Substitutions in a nanobody against an Enterococcus PTS EIIB protein

The target is a PTS EIIB type-3 domain-containing protein from Enterococcus.

Target sequence: MSIQNVLLLQEHPFKWNSPPRILANILKGEFDSNHLRIKVADYQKLKQQKVSANLILIEPTAKYLKPHVERLYGNQAKVEVMELNAYTALNAPLLIQQIQENLT

Starting nanobody, numbered sequentially rather than by an antibody scheme: EVQLVESGGGLVQPGGSLRLSCAASGYTSSIYSVGWYRQAPGKGREFVAAILNDGSTYYADSVKGRFTISRDNSKNTVYLQMNSLRAEDTAVYYCAAELLDDWDIDYWGQGTQVTVSS

Predicted starting complex, target first:
Amino acid sequence: MSIQNVLLLQEHPFKWNSPPRILANILKGEFDSNHLRIKVADYQKLKQQKVSANLILIEPTAKYLKPHVERLYGNQAKVEVMELNAYTALNAPLLIQQIQENLT
Amino acid sequence: EVQLVESGGGLVQPGGSLRLSCAASGYTSSIYSVGWYRQAPGKGREFVAAILNDGSTYYADSVKGRFTISRDNSKNTVYLQMNSLRAEDTAVYYCAAELLDDWDIDYWGQGTQVTVSS
Repeated sequence: MSIQNVLLLQEHPFKWNSPPRILANILKGEFDSNHLRIKVADYQKLKQQKVSANLILIEPTAKYLKPHVERLYGNQAKVEVMELNAYTALNAPLLIQQIQENLT
Repeated sequence: EVQLVESGGGLVQPGGSLRLSCAASGYTSSIYSVGWYRQAPGKGREFVAAILNDGSTYYADSVKGRFTISRDNSKNTVYLQMNSLRAEDTAVYYCAAELLDDWDIDYWGQGTQVTVSS
């Protein structure tokens, strides 16, 4: 079984109390057996260091980044905006549903 | 691996100033960012300020105009100058480092207490 890499992308480099960071920690605790690898990064780091990703979910407050991320990763990763309700409510089940729908 | 040691905390009156230091050692050439976080009793840890390897700085809204983050590369040390301190700034302050090839904040200091009280 192949490992699926999911990157939660935030606009700015402060991660501790951000919704992407909180959601990533919840998902890592719940889904290790699903062959998912969850990472969080900001856009500036993504430009400096390439990472392997199958799905990139951009935080809704930075949805303008989608075409930029697609230019960097569009031929190797599906690029989507994170579901607003998952983001605002820190709803990990809804986020995992979005992840599952966008992976093969 | 990177080790971080904070210093400079203490007791100060409202309106006063403190400078926190975060000294880094180990594999410091790969550091992408150094940030300051704080945790008040009974609250979650929150972002305060960060400086990136390119010199860009970021601040939480609650500290903009009062706090300044800076770096001395010759000492591998990041500073947080805290001016116009308020009671709500009372917390344990932690520095944290993120590496270029690591996509999470992995390295934390032990924390330094800042208490603002009259």

All structures and binding effects here, however plausible, are computed rather than measured.

The first variant is L52M/Y58F, in CDR2, where both original side chains rest against target P13. The pair leaves the binder's predicted hold on the target about as it was, so the starting design remains the running best. M52 touches target P13 and F14, while F58 shifts to F14. Both are hydrophobic, which probably suits this nonpolar stretch of loop about as well as before.

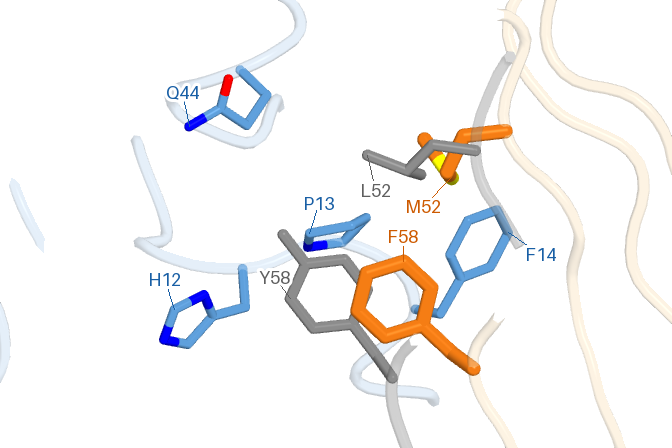
L52M/Y58F near target P13 and F14, with old side chains gray, new ones orange and target residues blue. The close-ups each come from a single predicted structure, whose polar contacts are dashed; a bond that most other predictions lack is treated as absent in the text.

Y32N/D102T changes CDR1 and CDR3. Binder Y32 lies against target D42, Q44, K45 and Q48, hydrogen bonding to D42 and the K45 backbone, while binder D102 bonds to K45 through its own backbone. The variant is predicted to lower affinity sharply and is dropped. It has no reliable pose. Losing the well-connected tyrosine is a plausible cause, but the two substitutions are not separated.

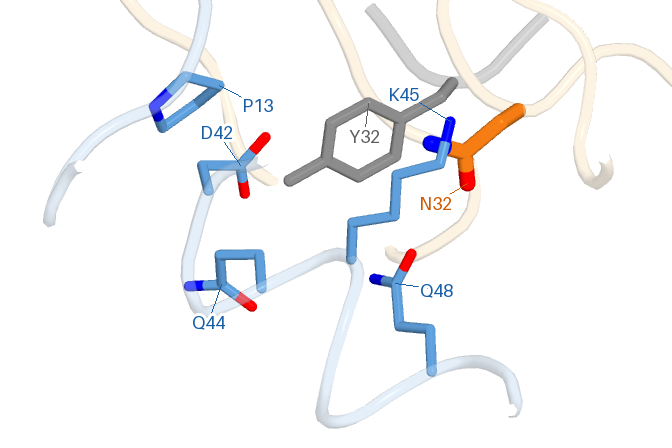
Y32N with target D42, Q44, K45 and Q48.

In N53W/I105L, the CDR2 asparagine hydrogen bonds to target Q48, and the CDR3 isoleucine has no consistent target contact. Put simply, the pair is expected to make the binder stick less tightly, and it is not kept. Its placement on the target is uncertain, so contacts cannot say which substitution is responsible.

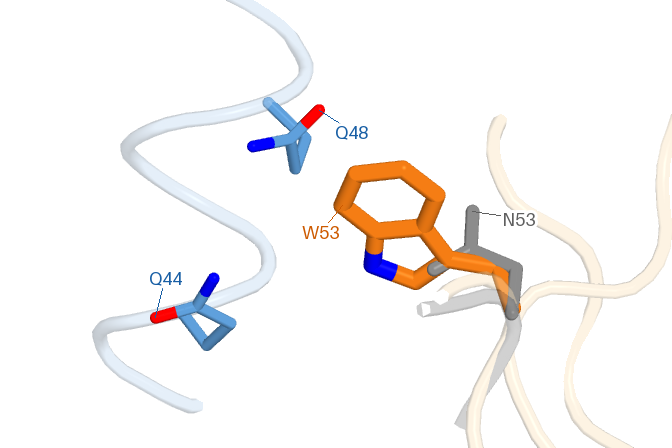
N53W near target Q44 and Q48.

Y32G/Y58E replaces two binder tyrosines, one bonded to target D42 and K45, the other resting on target P13. The computed change in binding is a large decrease, and the running best stands. No dependable pose emerges. Glycine removes a side chain and glutamate brings charge to a nonpolar patch, so either could contribute.

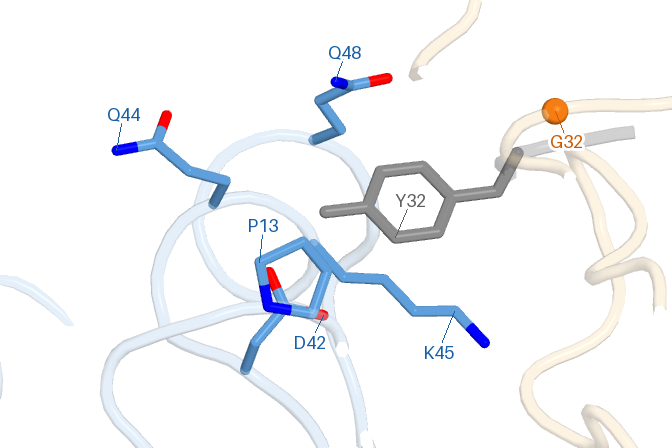
Y32G laid onto the earlier design's pose, near target D42, Q44, K45 and Q48.

L52F/Y58F returns to the two binder residues touching target P13. If it is applied, predicted binding goes down, so it is set aside. The pose is again unresolved. Since Y58F is tolerated alongside methionine, the rigid ring at 52 may fit poorly, at least next to F58.

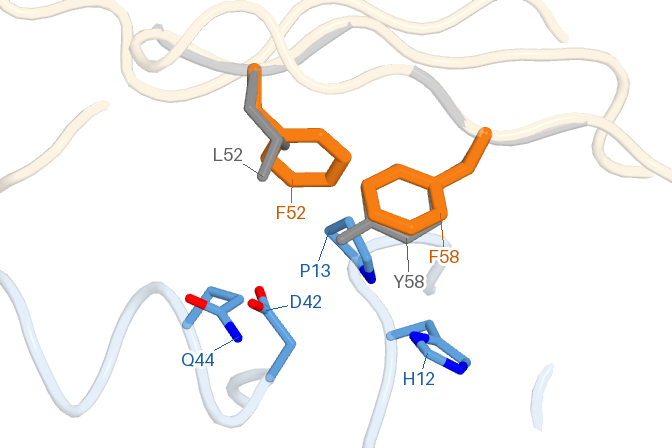
L52F/Y58F laid onto the earlier design's pose, near target H12, P13, D42 and Q44.

Y32D alters only the binder tyrosine that spans target D42, Q44, K45 and Q48. The variant's modelled engagement with the target fades greatly, and it is discarded. There is no trustworthy pose, but this position alone accounts for the drop. Aspartate lacks the ring's reach and surface, and might also repel target D42.

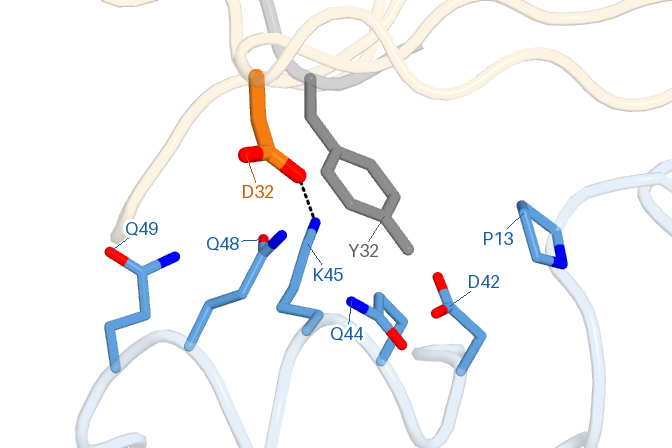
Y32D with target D42, Q44, K45 and Q48.

D104N neutralizes a CDR3 aspartate that forms a salt bridge with target K28. The predicted hold is essentially unchanged, and the running best stays. N104 hydrogen bonds to the backbone of target I38 and V40 and touches K39. These contacts along the strand may make up for the lost charge pair.

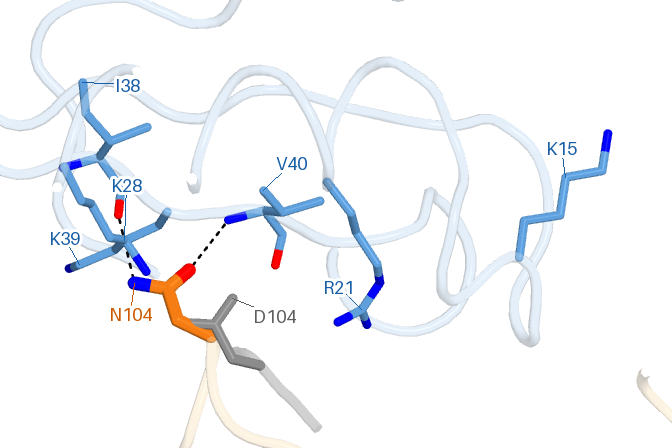
D104N near target K28, I38, K39 and V40.

Y32L puts an aliphatic side chain in place of the binder tyrosine bonded to target D42 and the K45 backbone. It comes out as strongly affinity-lowering in the prediction and is rejected. It cannot be placed with confidence either. Hydrophobicity alone seems insufficient: the site probably needs the tyrosine's ring, its hydroxyl or both.

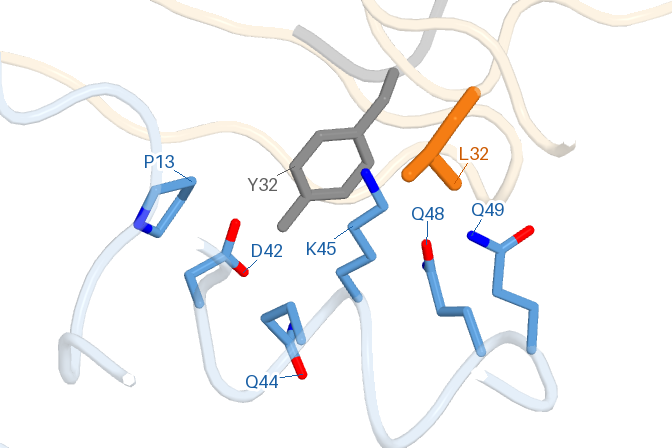
Y32L with target D42, Q44, K45 and Q48.

S33A/V34M changes two CDR1 residues, neither in steady contact with the target. In plain terms, the binder is predicted to stick more tightly, and this becomes the running best. A33 now meets target W16, and M34 grazes it. Binder A96 and E98 also contact W16, with E98 adding a hydrogen bond, while binder R45 loses touch with it. The tryptophan seems better seated, though neither substitution can be credited alone.

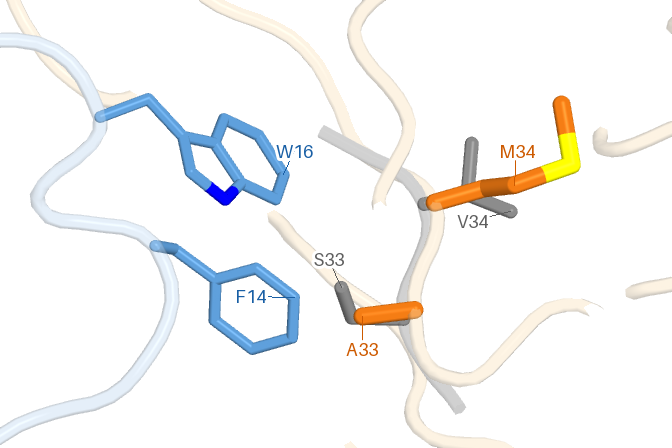
S33A/V34M near target F14 and W16.

D104N is now tried on this background, where binder D104 lies against target K28 and bonds to it through its backbone. The calculation shows no real change in binding, so the aspartate stays. N104 keeps both interactions, as expected if neither depends on the charge.

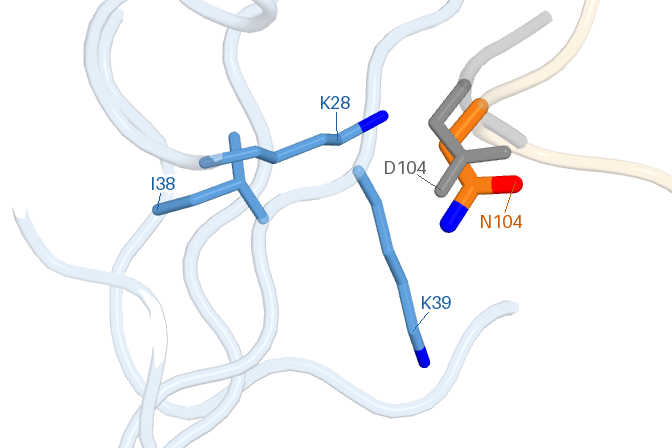
D104N near target K28, I38 and K39.

S56T adds a methyl group to a CDR2 serine with no regular target contact. With it, predicted binding stays flat, and it is not adopted. T56 also makes no steady contact. Binder E98 loses its packing against target W16, and binder L100 its backbone bond to target K45, apparently at little cost.

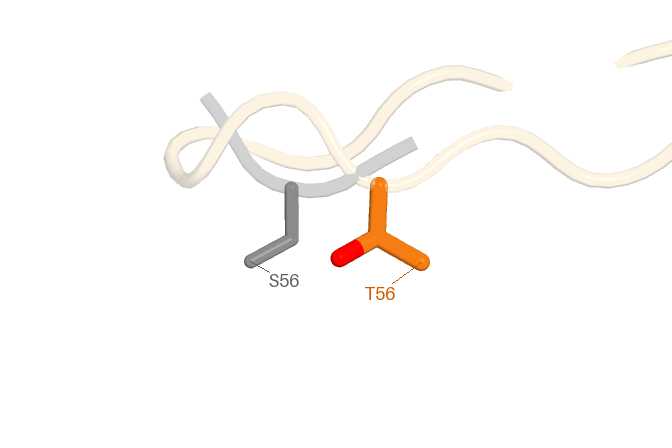
S56T, with no target residue close enough to draw.

L100F enlarges a CDR3 leucine that touches target Q49 and bonds to target K45 through its backbone. Engagement is predicted to fade, and the leucine is retained. F100 keeps those contacts and adds target Q48. Elsewhere, binder R45 regains target W16, but binder A96 loses it, E98 loses its hydrogen bond to it, and Y58 leaves target F14. The ring may gain local contact by shifting the whole binder.

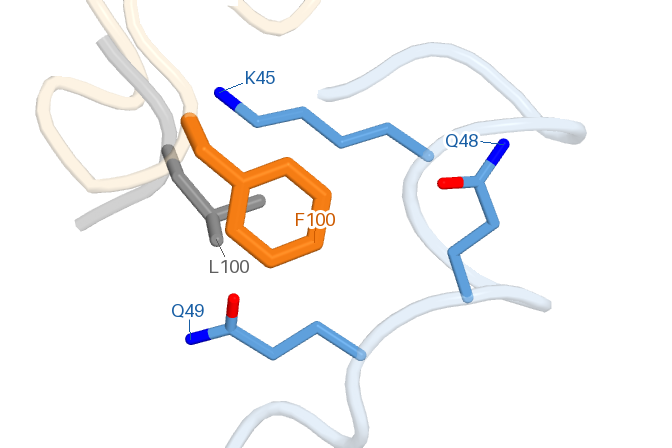
L100F with target K45, Q48 and Q49.

I105G removes a CDR3 side chain that has no stable contact with the target. The predicted hold is tighter than that of the running best, so the glycine is carried forward. G105 only brushes target R21, K28 and V40, and binder L100 loses its backbone bond to target K45. The contacts do not explain the gain; less bulk or a freer backbone may help the loop settle.

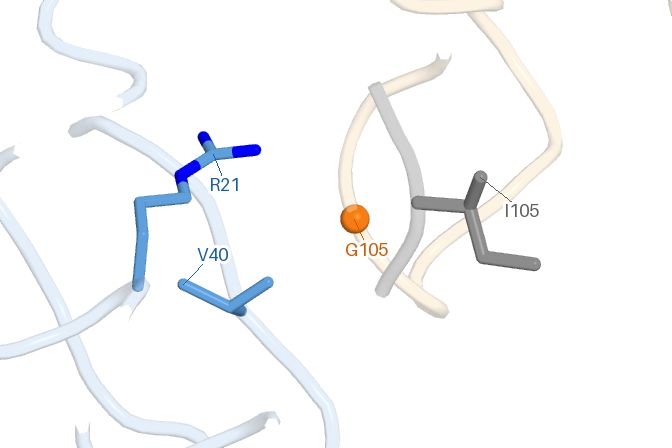
I105G near target R21 and V40.

L100W replaces the binder leucine, which now touches only target Q49. The variant is predicted to reduce affinity greatly and is dropped. W100 contacts target K45, Q48 and Q49 and makes a backbone bond to K45, while binder W103 gains target N5, R37 and I38. However, binder Y32 loses target P13, and binder Y37 and R45 lose target N17. The bulk probably pulls the binder away from that loop.

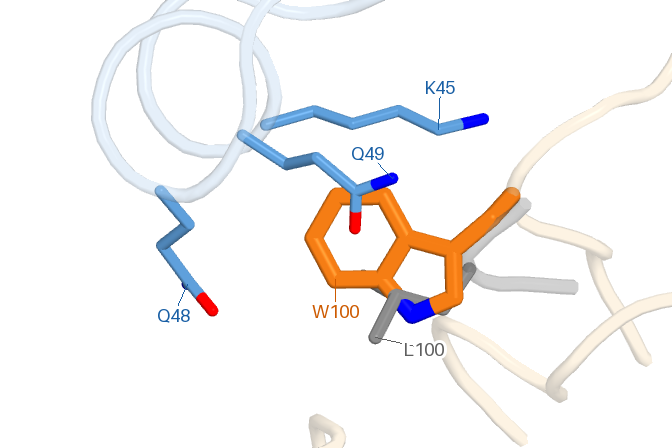
L100W with target K45, Q48 and Q49.

N53W, this time alone, replaces the binder's hydrogen-bonding partner for target Q48. Simply put, the binder is expected to stick much as before, and N53 stays. W53 lies against Q48, binder Y37 gains a hydrogen bond to target N17, and binder L52 reaches target F14. Packing seems able to stand in for the bond. The earlier N53W/I105L drop may therefore reflect I105L or the different background.

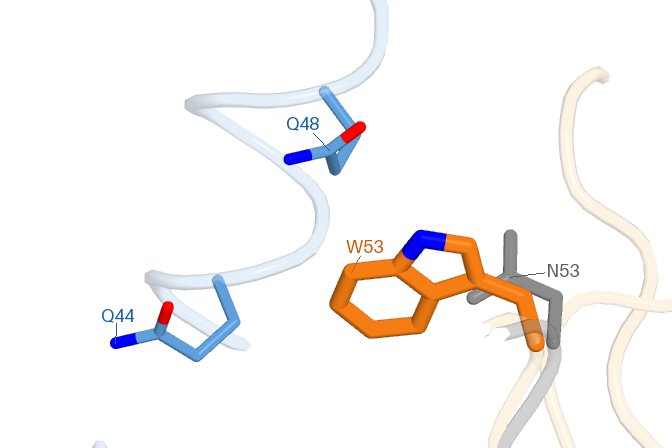
N53W beside target Q44 and Q48.

W103H shrinks a CDR3 tryptophan that contacts target K39, A41, K45, Q49 and V51 and shares a backbone hydrogen bond with V40. The computed effect on binding is a steep decrease, so the tryptophan is kept. H103 preserves the backbone bond but loses A41 and Q49, while binder E98 gains contact with target K45. The smaller, more polar ring probably covers too little of this surface, where lysine chains add to the nonpolar area.

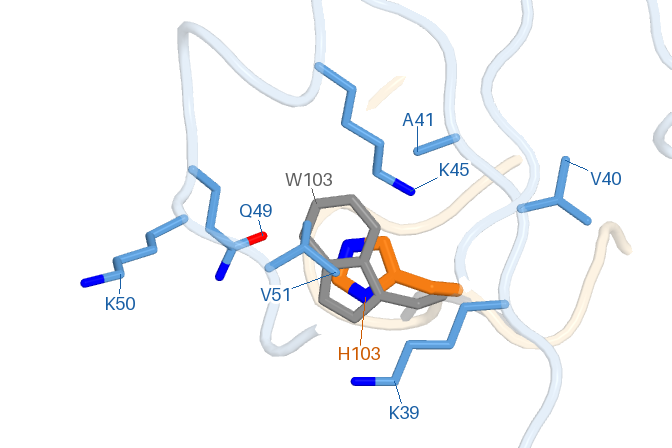
W103H with target K39, V40, A41, K45, Q49 and V51.

L99I changes a CDR3 residue whose only target contact is a backbone hydrogen bond to K45. Applying it makes predicted binding go up, and it joins the running best. I99 keeps the bond, and neighboring E98 now lies against target K45. That contact also appears with W103H, so it is a weak explanation. The beta-branched side chain may instead steady the loop.

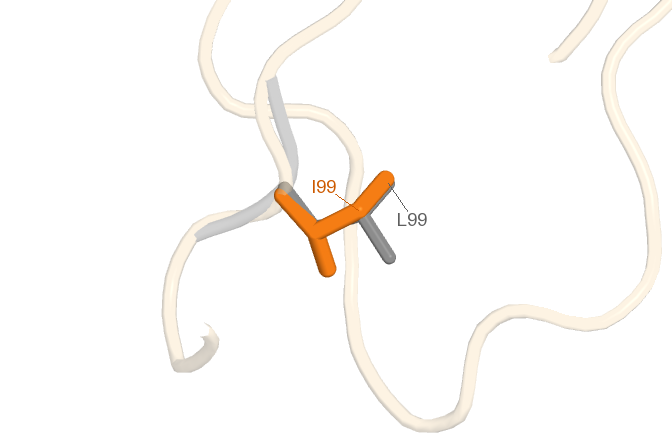
L99I, with no target residue near enough to be shown.

L100W is next placed beside I99, again replacing the leucine that touches target Q49. Modelled engagement falls away sharply, and the running best is unchanged. W100 reaches target K45, Q48 and Q49, and binder Y58 gains target P13. But binder Y32 loses P13 and Q48, and binder A33 loses target W16. Once more, a large ring here seems to disturb contacts elsewhere.

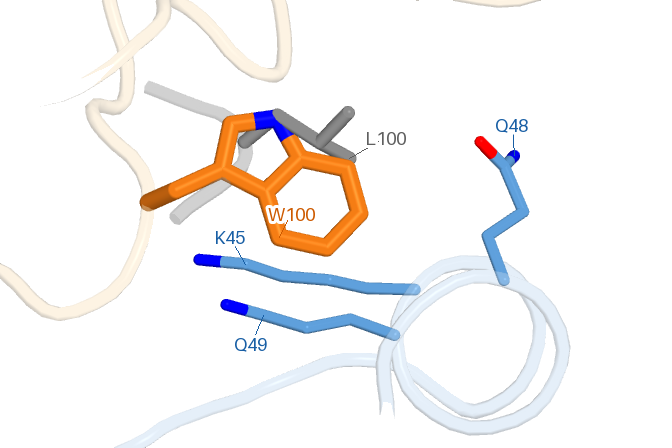
L100W next to target K45, Q48 and Q49.

L100W/D104N replaces that same leucine along with binder D104, which now has a salt bridge to target R37 and a backbone bond to target K28. The predicted hold is far looser, and the pair is not kept. N104 only skims K28, while W100 and the contacts elsewhere change as they do with L100W alone. The tryptophan is likely enough to explain the drop.

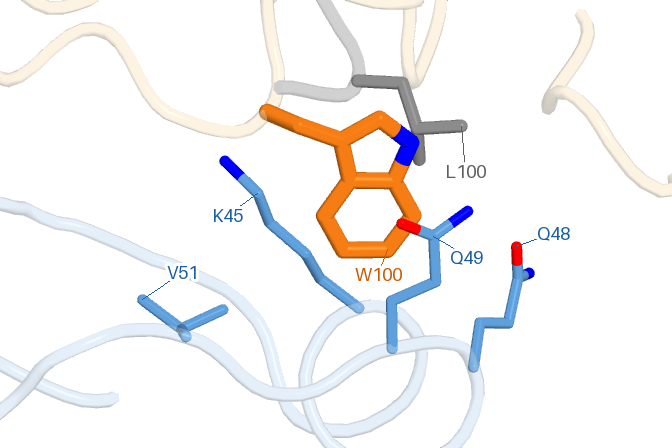
L100W with target K45, Q48, Q49 and V51.

The best design overall carries S33A/V34M/L99I/I105G. It is predicted to bind far better than the start, with a confidently modelled interface.

Final sequence: EVQLVESGGGLVQPGGSLRLSCAASGYTSSIYAMGWYRQAPGKGREFVAAILNDGSTYYADSVKGRFTISRDNSKNTVYLQMNSLRAEDTAVYYCAAEILDDWDGDYWGQGTQVTVSS

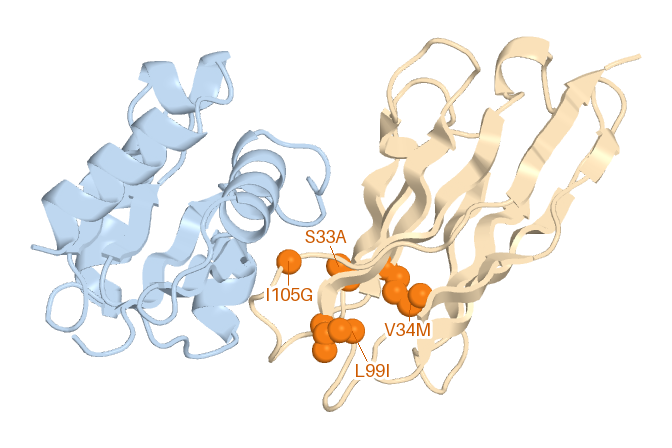
The final complex, target pale blue and binder pale orange, with side chains that differ from the start as orange spheres.

For this target, the predictions favor two aromatic anchors on the binder: tyrosine at 32, hydrogen bonding to target D42 and the K45 backbone, and tryptophan at 103, covering target K39, A41, K45, Q49 and V51. They also favor a snug, largely nonpolar seat for target W16, formed by binder A33, Y37, A96 and W108, with M34 nearby and E98 supplying a hydrogen bond. Target P13 and F14 appear to suit hydrophobic partners, such as leucine or methionine at binder 52 and an aromatic ring at 58.

In CDR3, the predictions prefer isoleucine at 99, leucine at 100 and glycine at 105. Binder E98, D104 and D106 pair with target R21, R37 and K45, although the charge at 104 looks dispensable on the backgrounds where it was changed alone. Positions 53 and 56 show some tolerance. The predictions argue against replacing Y32, shrinking W103, pairing phenylalanines at 52 and 58, and putting an aromatic ring at 100, where extra local contact comes with losses elsewhere.